Biochemist: What is the starting design, and how does it sit on its target?

The target is a Streptomyces anti-sigma factor antagonist: MKVRPLHLTPRWADGGLLIVEAEGVFDAASAPALCEPLVRLLRVGHRHFVVDVQQVTGIDRAGVQLLAATRRTIRAAGGVLTVVVGPDTRSAFHAADVDRSAFLYPDLGEASRACKKVSDAGG

The starting design is a 69-residue minibinder: SEVERFARLLRRDYPEISEAMAEIIVEAFRSMLRGDKSGLSIAANFFFEYYGDRSPELRRLVEEALRRN

Structural biologist: All structures and binding outcomes here are computed, not measured. On binder helix 2, M21 lies against target P37, R40 and L41. Binder I24 nestles among target P10, W12, L18, P37 and L41, with a backbone hydrogen bond to W12. Binder E23 and E27 meet target P10, and binder A28 meets target W12. From binder helix 3, I42 reaches target H46, while F46 and Y50 cover target V44. Binder D36, in a loop, sits near the like charge of target D14.

Biochemist: What do the binder swaps E23L and S38A do?

Structural biologist: E23 rests on target P10, and S38 grazes target A13, G15 and G16. This design is predicted to bind better and becomes the best design so far. L23 keeps the proline contact, and A38 brushes target A13 and G16. Leucine may suit the nonpolar ring better than glutamate, though either swap could be responsible.

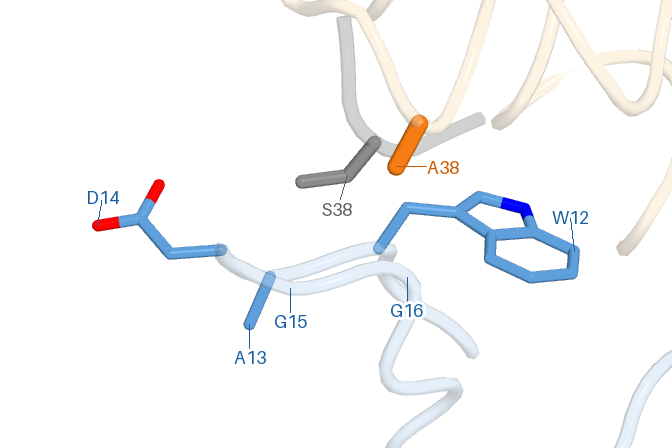
S38A beside target A13, G15 and G16, with the old side chain gray, the new one orange and target residues blue. Dashes in these pictures mark polar contacts in a single prediction; a bond that most other predictions lack is treated as absent in the text.

Biochemist: Building on that, what about E27W?

Structural biologist: E27 leans on target P10. Predicted affinity decreases sharply, and no reliable pose emerges. The indole may be too bulky for this spot.

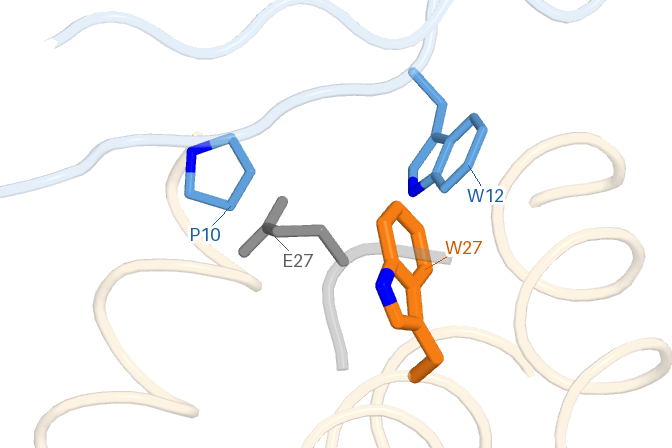
E27W laid onto the earlier pose, near target P10 and W12.

Biochemist: And M32G with I42Q?

Structural biologist: M32 has no lasting target contact, while I42 lies against target W12 in the best design so far. The pair is predicted to weaken binding. The binder sits differently, with Q42 touching target Q65 and hydrogen bonding to target R72 and the D97 backbone. Losing a hydrophobic contact could matter, as could glycine loosening helix 2.

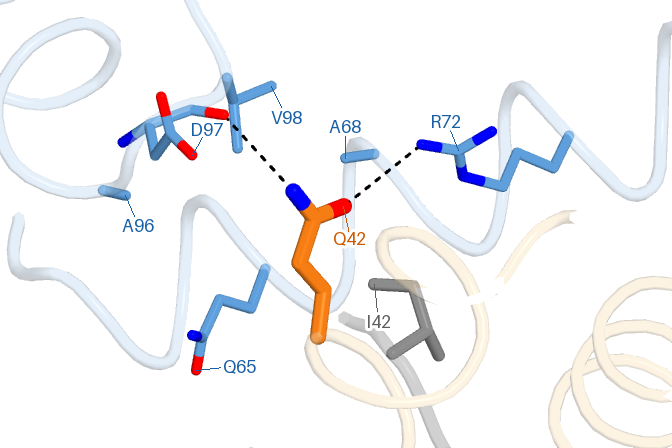
I42Q near target Q65, R72 and D97, with the old binder laid onto the new pose.

Biochemist: How do A20I and E27Y fare?

Structural biologist: A20 skims target L8, A33 and P37, and E27 meets target P10. The design is predicted to bind much worse. It has no dependable pose, so crowding by the larger side chains is only a guess.

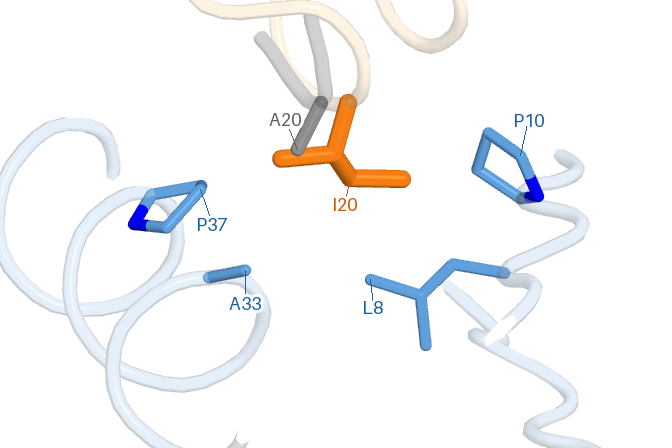
A20I among target L8, P10, A33 and P37.

Biochemist: What about M21T and F46V?

Structural biologist: M21 spans target P37, R40 and L41, while F46 currently has no stable contact. These swaps are expected to reduce affinity greatly, and the binder's placement becomes uncertain. Both new residues are shorter and beta-branched, which may cost reach and helix stability.

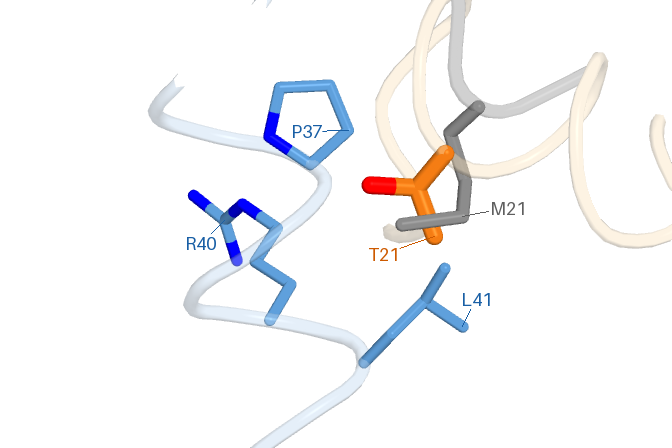
M21T beside target P37, R40 and L41.

Biochemist: And I42D with L66R?

Structural biologist: I42 touches target W12, and L66, on helix 4, makes no regular contact. Predicted affinity decreases. In a different pose, D42 meets target Q65 and R66 stays unengaged. A charge at 42 may disfavor the earlier arrangement, but its effect isn't isolated.

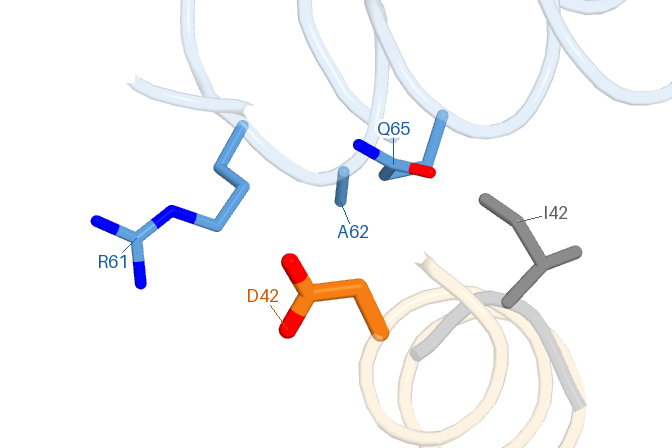
I42D near target R61, A62 and Q65, with the old binder laid onto the new pose.

Biochemist: What happens with L23A and F47L?

Structural biologist: L23 sits on target P10, and F47, on helix 3, has no persistent contact. Predicted affinity increases, and both swaps carry forward. A23 still meets the proline, and L47 stays off the target. Binder F46 now engages target R40 and L41, and binder Y51 hydrogen bonds to that arginine. The smaller side chains may let helix 3 settle more favorably.

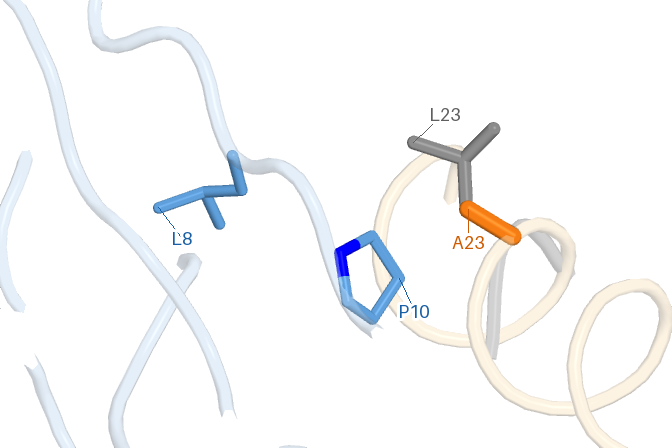
L23A beside target L8 and P10.

Biochemist: How about E27Q and N45F?

Structural biologist: E27 contacts target P10, and N45 just reaches target V44. Together the swaps are predicted to weaken binding severely, leaving no trustworthy pose. Glutamine keeps roughly the same shape, so the lost charge may matter, or the new phenyl ring may be to blame.

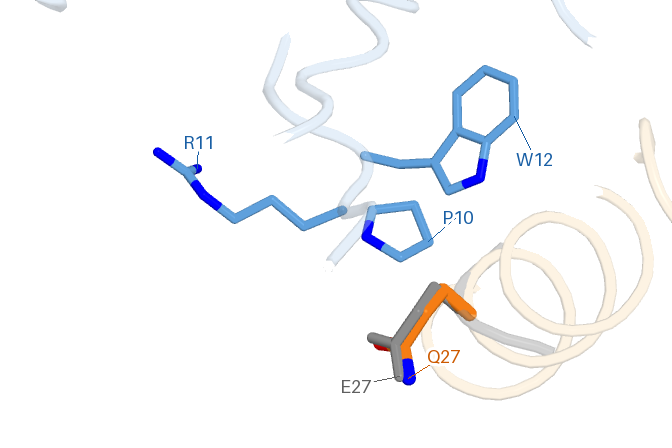
E27Q near target P10, R11 and W12.

Biochemist: And S31E with I42N?

Structural biologist: S31 grazes target W12, and I42 now rests against target G45 and H46. This design is predicted to bind far worse. E31 still only grazes the tryptophan, and N42 keeps just a faint touch on target H46. Lost nonpolar packing is a plausible cause, though the added charge could contribute.

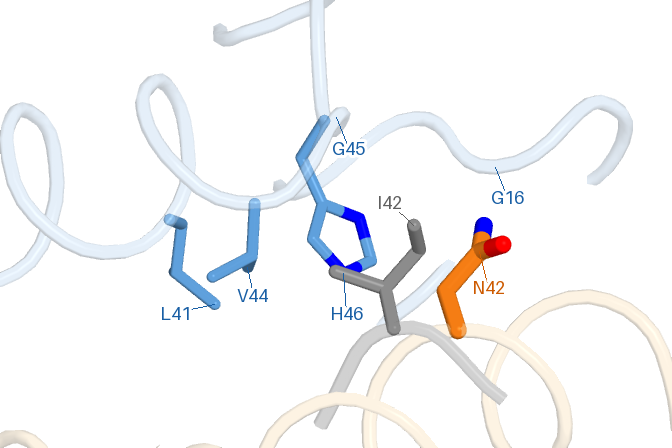
I42N beside target V44, G45 and H46.

Biochemist: What do N45M and F46K do?

Structural biologist: N45 brushes target V44, while F46 covers target R40, L41 and V44. Predicted affinity decreases steeply. The pose shifts: M45 has no steady partner, K46 retains only target V44, and binder I42 loses target H46. Lysine probably makes a poor substitute for a ring on a greasy patch beside an arginine.

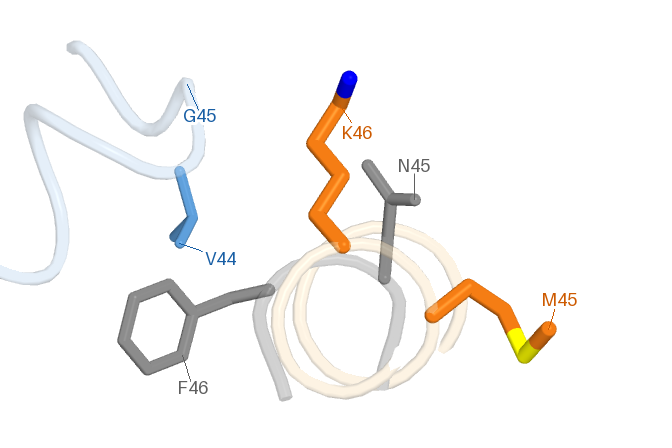
F46K and N45M near target V44 and G45, with the old binder laid onto the new pose.

Biochemist: What if N45F comes with S18M?

Structural biologist: S18, in a loop, lightly touches target P37, as N45 does target V44. The pair is expected to reduce affinity substantially, and no clear pose results. Both designs containing N45F fare badly, which casts suspicion on it, but it never appears alone.

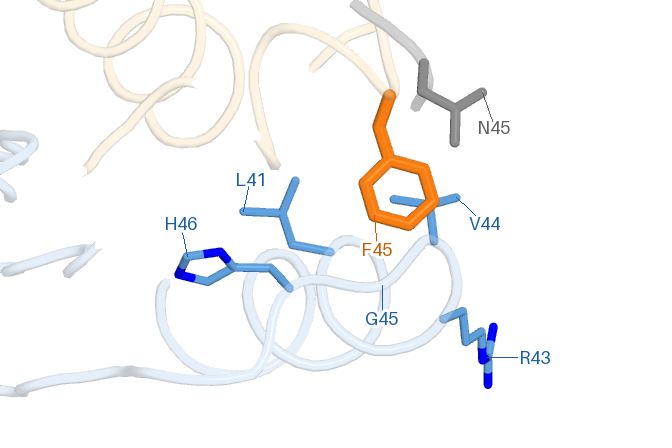
N45F laid onto the earlier pose, near target R43, V44 and G45.

Biochemist: And E27I with I42W?

Structural biologist: E27 lies on target P10, and I42 on target G45 and H46. The design is predicted to bind much worse, with no settled placement. Tryptophan may overfill its site, or the glutamate may be missed.

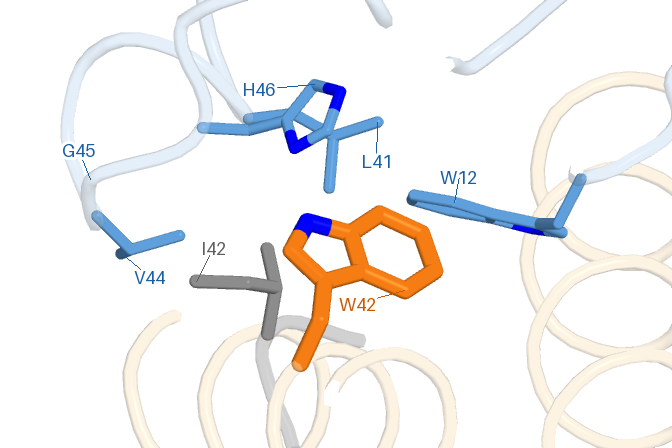
I42W laid onto the earlier pose, near target W12, G45 and H46.

Biochemist: How do A22R and F46P fare?

Structural biologist: A22 has no consistent contact, whereas F46 lies across target R40, L41 and V44. These swaps are predicted to weaken binding greatly. R22 stays unengaged, P46 meets target L41 and H46, and binder Y50 replaces Y51 in hydrogen bonding to target R40. Proline removes the aromatic surface and probably distorts helix 3.

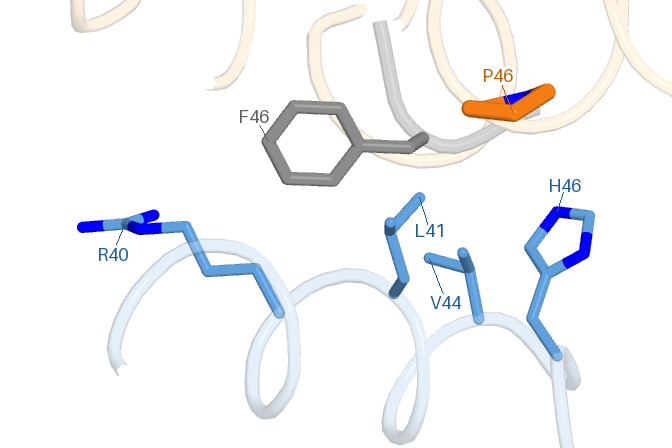
F46P among target R40, L41, V44 and H46.

Biochemist: What about M32A alone?

Structural biologist: M32, on helix 2, has no lasting hold on the target. The swap is expected to enhance affinity and joins the best design so far. A32 makes no steady contact either, and binder Y51 loses its hydrogen bond to target R40, so the contacts don't explain the gain.

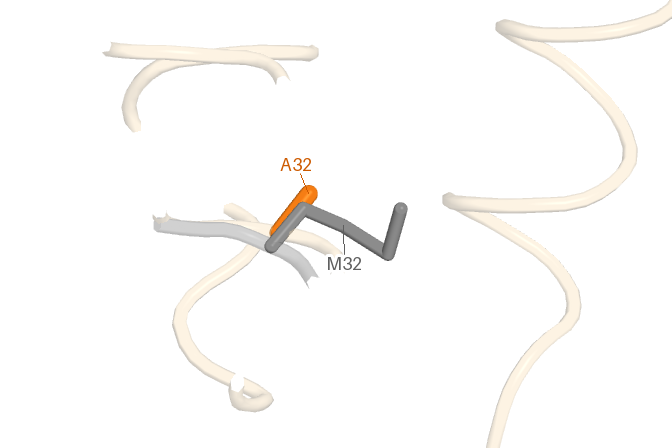
M32A, with no target residue close enough to draw.

Biochemist: And M21W with E27A?

Structural biologist: M21 fits against target P37, R40 and L41, and E27 against target P10. Predicted affinity decreases sharply. Both replacements keep those partners, and binder S31 and D36 gain hydrogen bonds to the target backbone at W12 and D14, respectively. However, binder I24 trades target L18 and L41 for P37. The indole may lever I24 away from those leucines.

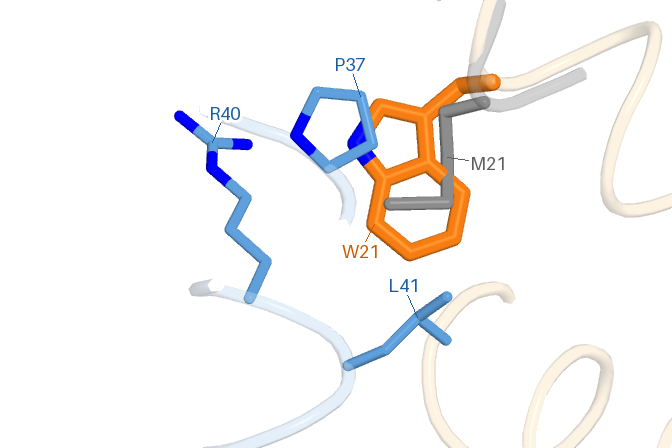
M21W against target P37, R40 and L41.

Biochemist: What happens with A38E and A43I?

Structural biologist: A38 skims target G16, and A43 has no stable contact. This design is predicted to bind far worse and cannot be placed reliably. Added charge near the target's D14 loop or added bulk in binder helix 3 might be responsible.

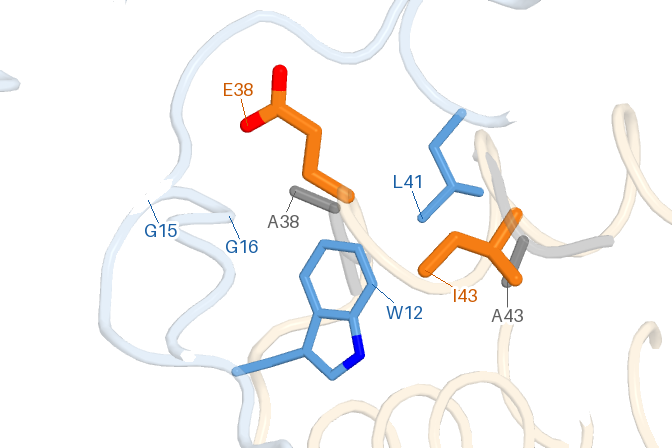
A38E and A43I laid onto the earlier pose, near target W12, G15, G16 and L41.

Biochemist: How about M21S and I42D?

Structural biologist: M21 covers target P37, R40 and L41, and I42 meets target G45 and H46. The pair is expected to reduce affinity. S21 only grazes target P37, while D42 touches and hydrogen bonds to target H46. Target V44 loses binder F46 and Y50 but gains N45, and target R40 gains contact with binder Y50 and a hydrogen bond from Y51. The new interactions apparently fail to repay the lost hydrophobic packing.

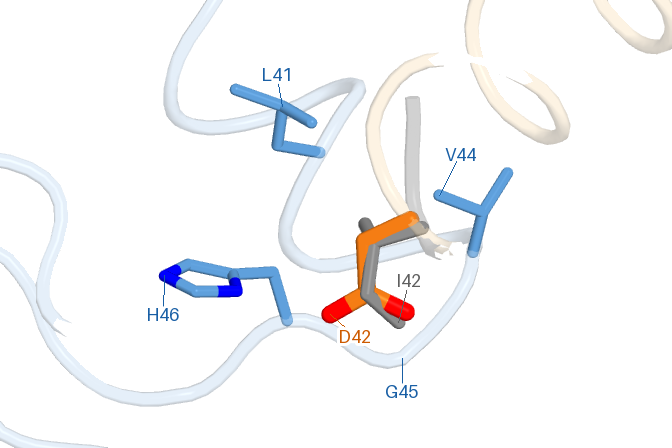
I42D beside target V44, G45 and H46.

Biochemist: And A38N with F46Y?

Structural biologist: A38 brushes target G16, and F46 spans target R40, L41 and V44. These swaps are predicted to strengthen binding, and both are kept. N38 and Y46 have the same partners as before. Tyrosine preserves the aromatic face, but the contacts don't reveal which swap helps or why.

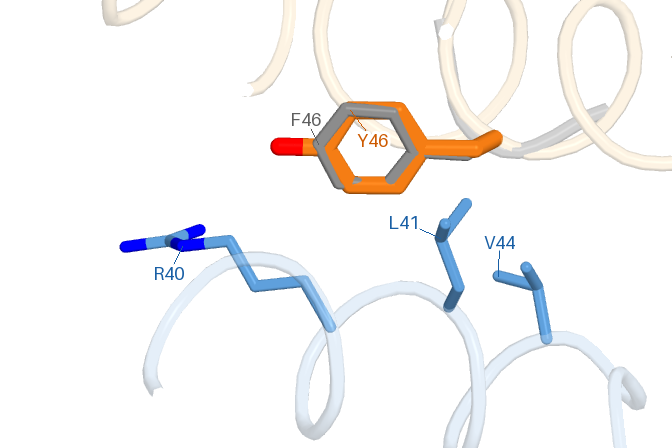
F46Y against target R40, L41 and V44.

Biochemist: What do M21L and A28K do?

Structural biologist: M21 rests on target P37, R40 and L41, and A28 on target W12. Predicted affinity decreases greatly, with no convincing pose. Lysine may not fit against the tryptophan, and branched leucine may not reproduce methionine's flexible reach.

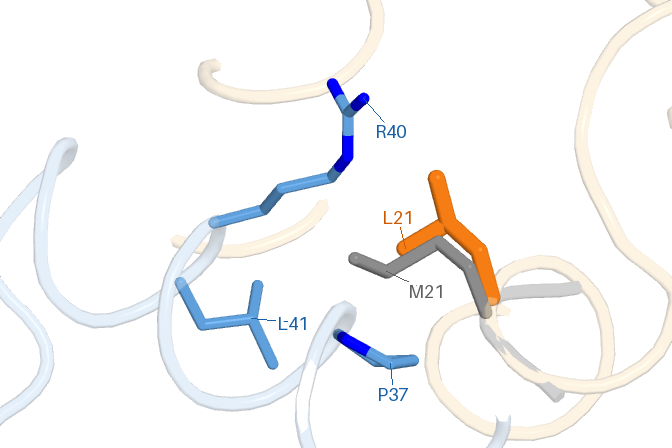
M21L laid onto the earlier pose, near target P37, R40 and L41.

Biochemist: Which design comes out best overall?

Structural biologist: The one that differs from the start by E23A, M32A, S38N, F46Y and F47L. It is predicted to bind far better than the start, with a confidently modelled interface.

Its sequence is: SEVERFARLLRRDYPEISEAMAAIIVEAFRSALRGDKNGLSIAANYLFEYYGDRSPELRRLVEEALRRN

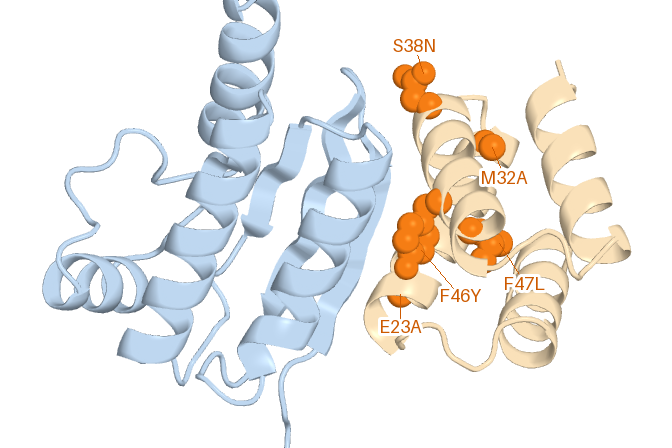
The whole final complex, with the target pale blue, the binder pale orange and side chains that differ from the start as orange spheres.

Biochemist: So what does this target want from a binder?

Structural biologist: The predictions favor closely fitted, largely nonpolar packing. On binder helix 2, that means methionine at 21 against target P37, R40 and L41, alanine at 23 and glutamate at 27 against target P10, and alanine at 28 against target W12. Binder I24 bridges target P10, W12, L18 and L41, though it is never varied. On helix 3, they favor isoleucine at 42 beside target H46 and an aromatic ring at 46 over target R40, L41 and V44. Away from the interface, alanine at 32 helps and leucine at 47 is accommodated.

They disfavor designs that replace binder M21 or E27, put polar residues or tryptophan at 42, remove the aromatic ring at 46, or add bulk at 20, 28 or 45. Most of those swaps come in pairs, so the blame on any one position remains an inference.